# Designing a minibinder against a DprA winged helix domain

A proline set within a helix, flanked by a histidine and nearby leucine and methionine side chains, marked the binding site on the target, a DprA winged helix domain-containing protein from unclassified Thermoactinomyces. All structures and binding outcomes described here were computational predictions, not experimental measurements.

Target sequence: MEEYAQFATAATIERDLSGLTKEKEKLQLLTEHEKIVYRKLSNEPISLQSLLDEVGQILSISQIHPALLMLEMKQLIQQLPGNRYIRI

Starting design, an 84-residue minibinder: HEEEEEEEEEEEEEEEEALLLAELLKMMSPSERRELRRAMRKFERKFEELLSSQNFSEDEVRKLRREFRKAFRAFIKEMARRRQ

Backbone model:
């Protein structure tokens, strides 16, 4: 599958991907979409559908997924079974 | 993001993305390259997981890919802004 070549130079990246960023720095790096999504999450699990209901007038589901990914990568949220998300 | 001419915007975004990536890759420090590589791998992995776990139509896949590319480009631009 070569569909992902457009956003990856995988060979160069695989060798050194080990950096960790402090939680405060990750919060400072949030994009507007990430901030919008993060504000709707809490210590209570929320489903993707409920999140879409909350922010669907501003963000589409295609925009929400990458925002959730970025938040997960920044270790600010985690995915739970049933397509649910919670702040960590 | 609300306008009508997606085809022309998509072509312009693709060209703009390539130029940005090329410039930023040449200027990146070793630590920035590591962070970028970690992000790219996570983007790829999540995108594959979504396609495998959910039934997206072809149009939905195209839109999802476009939004993932936009998110990744924003990540790169933020890394570049931190270079001060």
């Amino acid at each position: 599958m070569e569909e992902y070549a457009q956003f990856a130079t995988a060979a160069t990246i695989e060798r050194d991907l080990s950096g960790l960023t402090k939680e405060k720095e990750k919060l400072q790096l949030l994009t507007e979409h990430e901030k919008i999504v993060y504000r709707k999450l809490s210590n209570e699990p929320i489903s993707l559908q409920s999140l879409l209901d909350e922010v669907g007038q501003i963000l589409s589901i295609s925009q929400i997924h990458p925002a959730l990914l970025m938040l997960e990568m920044k270790q600010l949220i985690q995915q739970l079974p049933g397509n649910r998300y919670i702040r960590i | 993001h609300e306008e009508e001419e997606e085809e022309e915007e998509e072509e312009e975004e693709e060209e703009e993305e390539a130029l940005l990536l090329a410039e930023l890759l040449k200027m990146m420090s070793p630590s920035e390259r590591r962070e970028l590589r970690r992000a790219m791998r996570k983007f790829e992995r999540k995108f594959e997981e979504l396609l495998s776990s959910q039934n997206f139509s072809e149009d939905e896949v195209r839109k999802l890919r476009r939004e993932f590319r936009k998110a990744f480009r924003a990540f790169i631009k933020e890394m570049a802004r931190r270079r001060q």

Binder helix 2 initially placed F43 against target L69 and M73, and L50 against target H65. From helix 3, L64 met target S62, E67 met S62 and Q63, F68 met H65 and P66, and F75 met M70. Each step made substitutions in the binder and was compared with the best design so far.

## Step 1: M40E, F43V, E67L

M40E, F43V and E67L together were strongly disfavored by the calculation, which found no reliable pose. M40 had made no steady contact, but valine shrank the side chain facing target L69 and M73, and leucine removed a polar group beside S62 and Q63. Either change could have hurt.

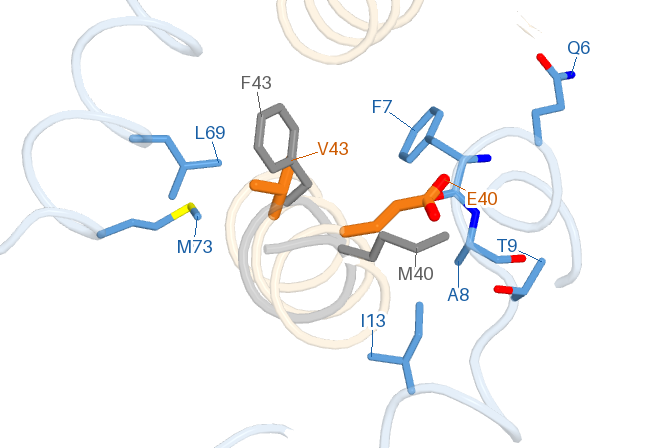
F43V and M40E on the earlier pose near target L69 and M73, with old side chains gray, new ones orange and target residues blue. Each close-up shows one of several predicted models, with close polar atoms joined by dashes; the text goes by what most predictions agree on, which may be fewer bonds.

## Step 2: E9A

E9A raised the predicted affinity and was carried forward. Neither side chain at this helix 1 position touched the target steadily. The pose shifted, but local contacts did not explain the gain.

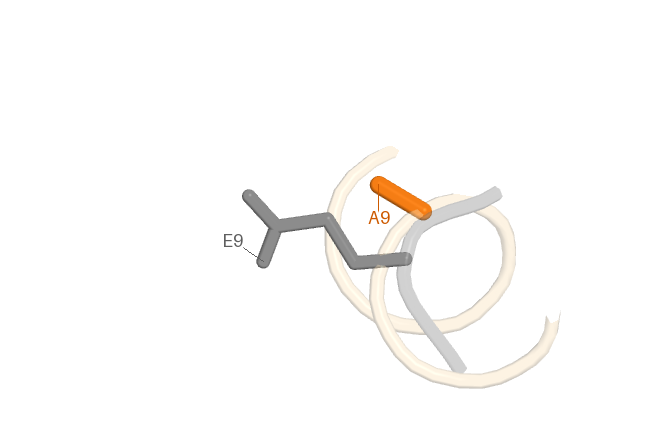
E9A, with the old binder laid onto the new pose and no target residue close enough to draw.

## Step 3: K46H, R81T

With K46H and R81T, the design was expected to be a much weaker binder and lacked a dependable pose. K46 had rested on target L69, and R81 on target L29. Both replacements were shorter and may have fallen out of reach.

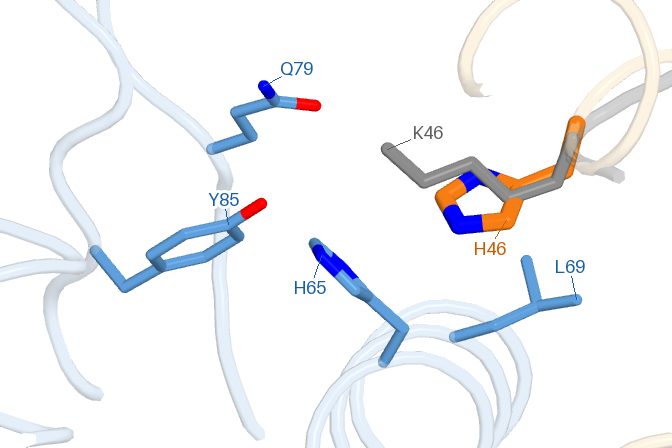
K46H on the earlier pose, with target H65, L69, Q79 and Y85.

## Step 4: R69M

R69M lowered the predicted affinity sharply and left the pose uncertain. This helix 3 arginine had no steady target partner, so the contacts offered no explanation.

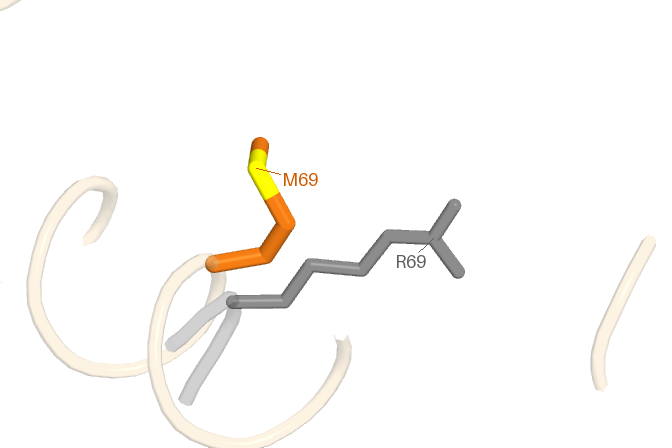
R69M, with no target residue close enough to draw.

## Step 5: K63F, E67L

The calculation strongly disfavored K63F with E67L and could not place the binder reliably. K63 had grazed target S62, while E67 lay against S62 and Q63. Hydrophobic replacements plausibly suited this polar patch poorly.

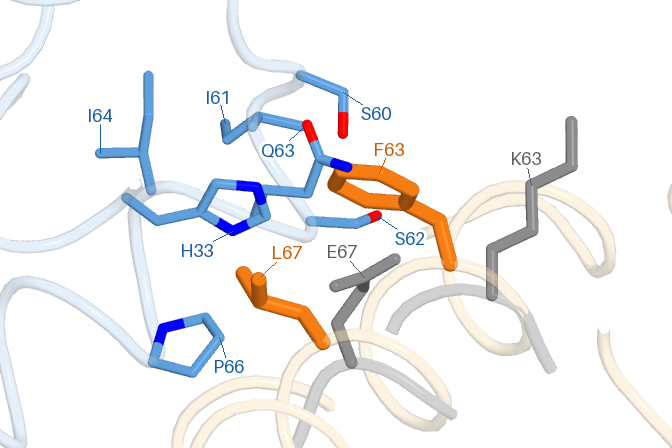
E67L and K63F on the earlier pose, near target S62, Q63 and P66.

## Step 6: K63L, E78V

Predicted affinity was far lower with K63L and E78V, and no convincing pose emerged. K63 had brushed target S62, and E78 had leaned on target L29. Valine is short and a poor helix former, but its effect could not be separated from the leucine's.

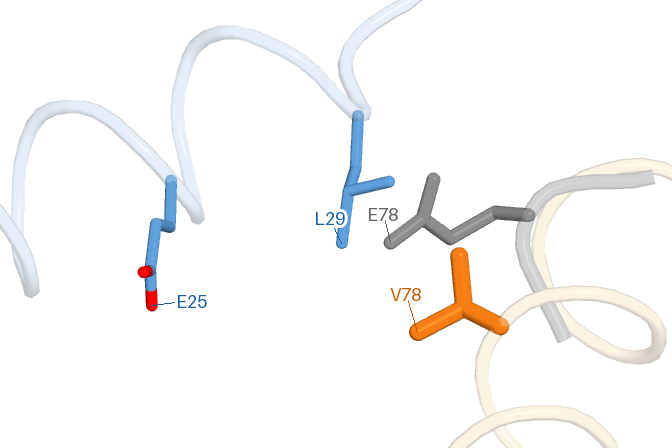
E78V, with target E25 and L29.

## Step 7: E60L, L64Y

E60L and L64Y gave a design expected to be a weaker binder. Position 60 still only skimmed target S62. Whereas L64 had touched S62 alone, tyrosine also reached I61, H65 and P66, hydrogen bonding to H65.

In the shifted pose, binder K46 formed a salt bridge with target E72, binder E67 met P66, and binder F72 met M70. However, binder E67 lost S62 and F68 lost H65. The bulky ring may have gained its contacts by displacing more useful ones.

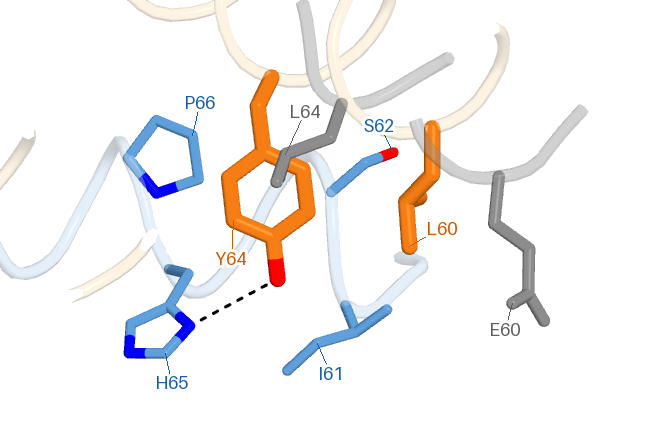
L64Y and E60L, with target I61, S62, H65 and P66.

## Step 8: F43V, F68I, A71I

F43V, F68I and A71I were heavily disfavored by the calculation, leaving no trustworthy pose. F43 had covered target L69, M70 and M73, F68 had covered H65 and P66, and A71 had lightly touched P66 and M70. Isoleucine and valine preserved hydrophobicity, but probably not the fit of broad, flat rings.

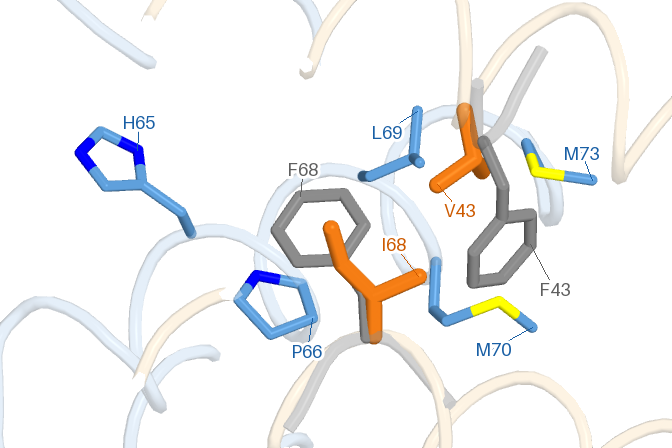
F43V and F68I on the earlier pose, with target H65, P66, L69, M70 and M73.

## Step 9: F43M, K46G

Pairing F43M with K46G made the predicted affinity much lower and the pose unreliable. Both original residues had contacted target L69. Methionine replaced a rigid ring with a flexible chain, while glycine removed a side chain and may have loosened helix 2.

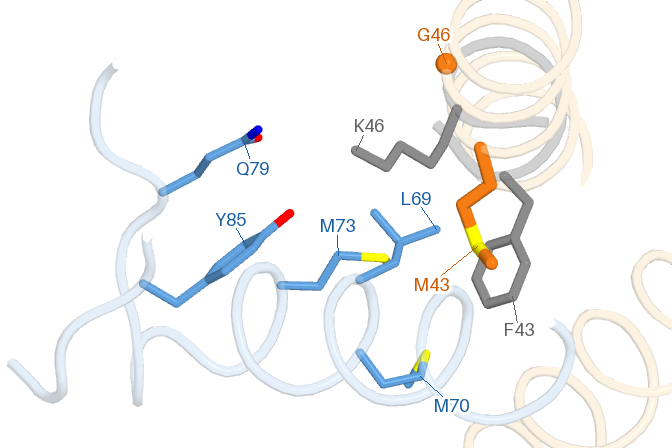
F43M and K46G on the earlier pose, near target L69, M70 and M73.

## Step 10: A74N, R82H

A74N with R82H was disfavored by the calculation. Asparagine, like alanine, only grazed target T31, and histidine brushed target L29 where arginine had had no steady partner. The pose moved and binder F68 gained target L69, so the contacts did not account for the decline.

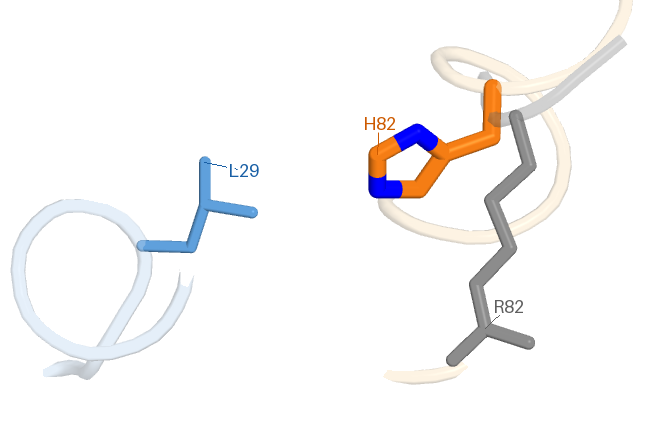
R82H beside target L29, with the old binder laid onto the new pose.

## Step 11: K46E, E78K, R82K

A far weaker binder was expected from K46E, E78K and R82K, with no settled pose. Two charges were reversed, at positions that had touched target L69 and L29; R82 had made no steady contact. Glutamate at 46 might have been repelled by target E72.

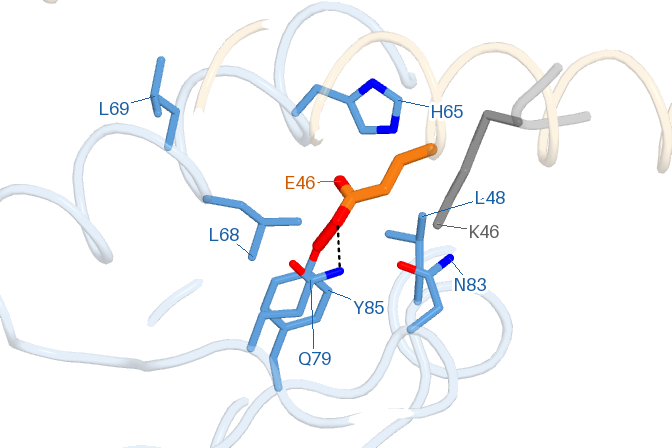
K46E, near target H65, L69, Q79 and Y85.

## Step 12: R82T

R82T alone brought a large drop in predicted affinity and an uncertain pose. R82 had no lasting target contact, leaving the loss unexplained at the interface.

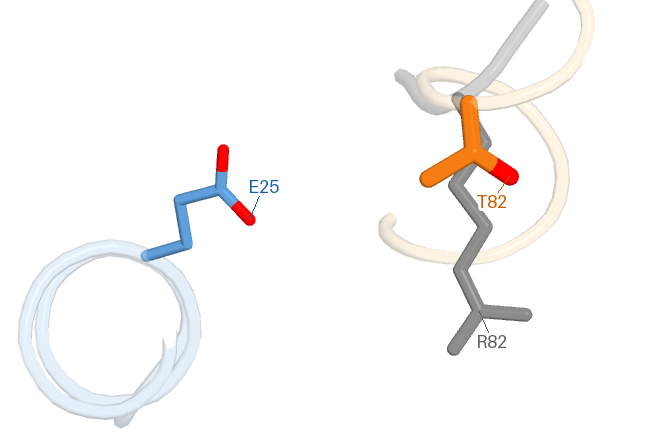
R82T, with target E25.

## Step 13: K42Y, E78V, R81M

The combination of K42Y, E78V and R81M was strongly disfavored by the calculation and yielded no credible pose. K42 had skimmed target L69 and M73, while E78 and R81 had lain against L29. Offering these hydrophobic residues less polar partners was apparently not enough.

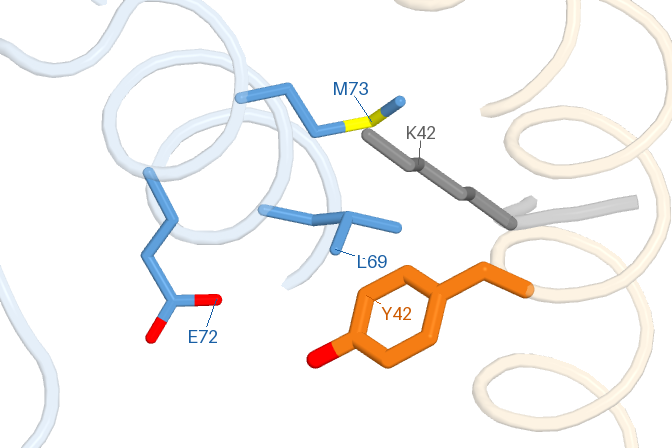
K42Y, with target L69, E72 and M73.

## Step 14: F43Y, K46P, R81E

Predicted affinity fell steeply with F43Y, K46P and R81E, and the binder could not be positioned with confidence. Tyrosine added a hydroxyl to the ring facing target L69, M70 and M73, proline probably disrupted helix 2 beside L69, and glutamate reversed the charge next to L29.

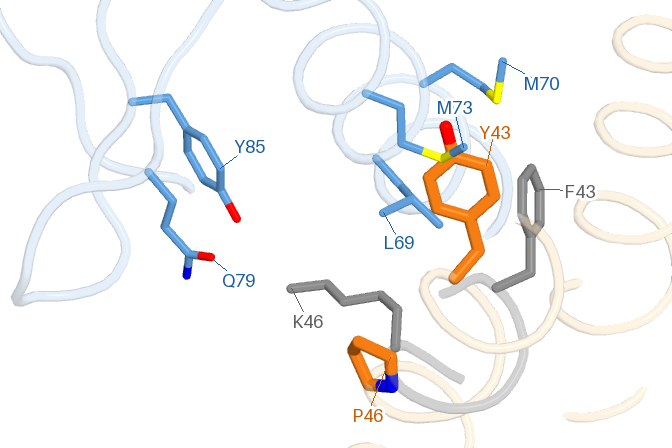
F43Y and K46P on the earlier pose, near target L69, M70 and M73.

## Step 15: L50V, A74H

L50V and A74H produced a design expected to be a much stronger binder, and both were kept. The smaller valine retained leucine's contact with target H65, while histidine settled against target T31, which alanine had hardly reached. The pose shifted, perhaps letting the helices seat more closely, but neither substitution could be credited alone.

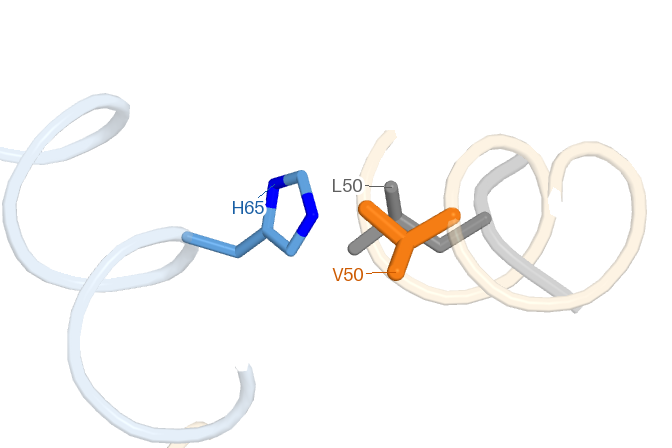
L50V, with target H65.

## Step 16: K46R, E67N, E78L

The calculation favored K46R, E67N and E78L, and all three were carried forward. Arginine kept lysine's contact with target L69 and added a salt bridge to E72 and a hydrogen bond to Q79, as its broad charged tip allows.

E67 had simply rested on target S62 and Q63; asparagine hydrogen bonded to both the side chain and backbone of S62 and touched P66. L78 grazed target M70 and K74 as well as L29, and binder K42 settled onto L69. The new polar bonds were a plausible, though not isolated, source of the gain.

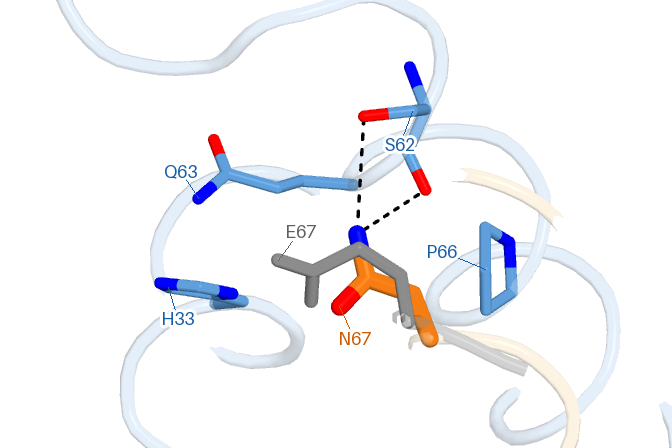
E67N, with target H33, S62, Q63 and P66.

## Step 17: F43V

F43V by itself made the predicted affinity far lower. Phenylalanine had spanned target L69, M70 and M73, whereas valine reached only M73. As the pose shifted, binder F47 gained L69, L64 gained P66 and F68 gained M70, but K42 lost L69 and M73, and F68 lost H65. The ring therefore seemed to anchor its neighbors as well as cover the patch.

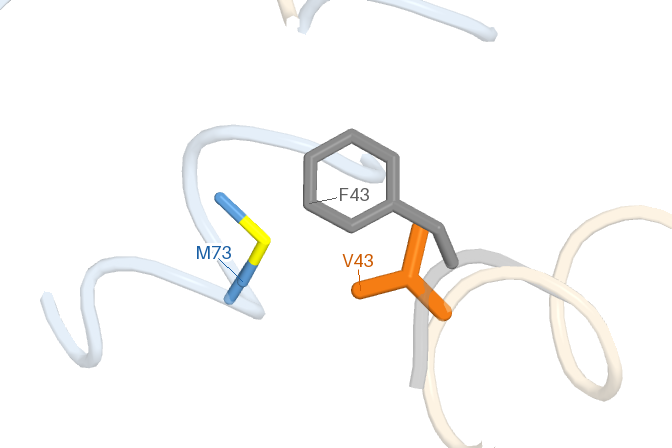
F43V beside target M73, with the old binder laid onto the new pose.

## What this target wants from a binder

The best design overall came from step 16 and carried E9A, K46R, L50V, E67N, A74H and E78L. Its modelled interface was confident, and its predicted affinity was far higher than the starting design's.

Final design: HEEEEEEEAEEEEEEEEALLLAELLKMMSPSERRELRRAMRKFERRFEEVLSSQNFSEDEVRKLRRNFRKAFRHFIKLMARRRQ

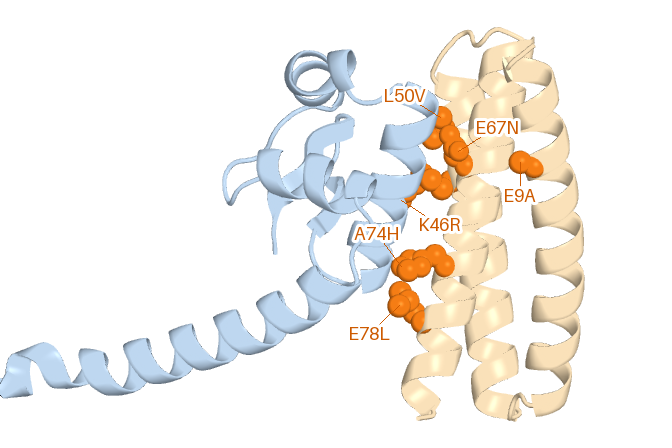
The final complex, with the target pale blue, the binder pale orange and side chains that differ from the start as orange spheres.

The predictions favored an aromatic center: binder F43 over target L69, M70 and M73, F68 over H65, P66 and L69, and F75 over M70 and M73. Of these, only F43 was changed alone. Further packing came from binder K42 on target L69 and M73, F56 on I61, L64 on S62, and A71 on M70.

At the edges, the predictions favored arginine at binder position 46, reaching target E72 and Q79, and a short hydrogen-bonding side chain at 67, facing S62. Compact valine at 50 against target H65 was favored jointly with histidine at 74 against T31 and M70.

The calculation most clearly disfavored shrinking F43 to valine. Within combinations, it also disfavored hydrophobic residues at 63 and 67, tyrosine at 64, and short, acidic or helix-breaking residues at 46. Replacing binder R69 or R82 was costly despite their lack of steady contacts, so the predictions favored retaining these arginines, although the reason remained unclear.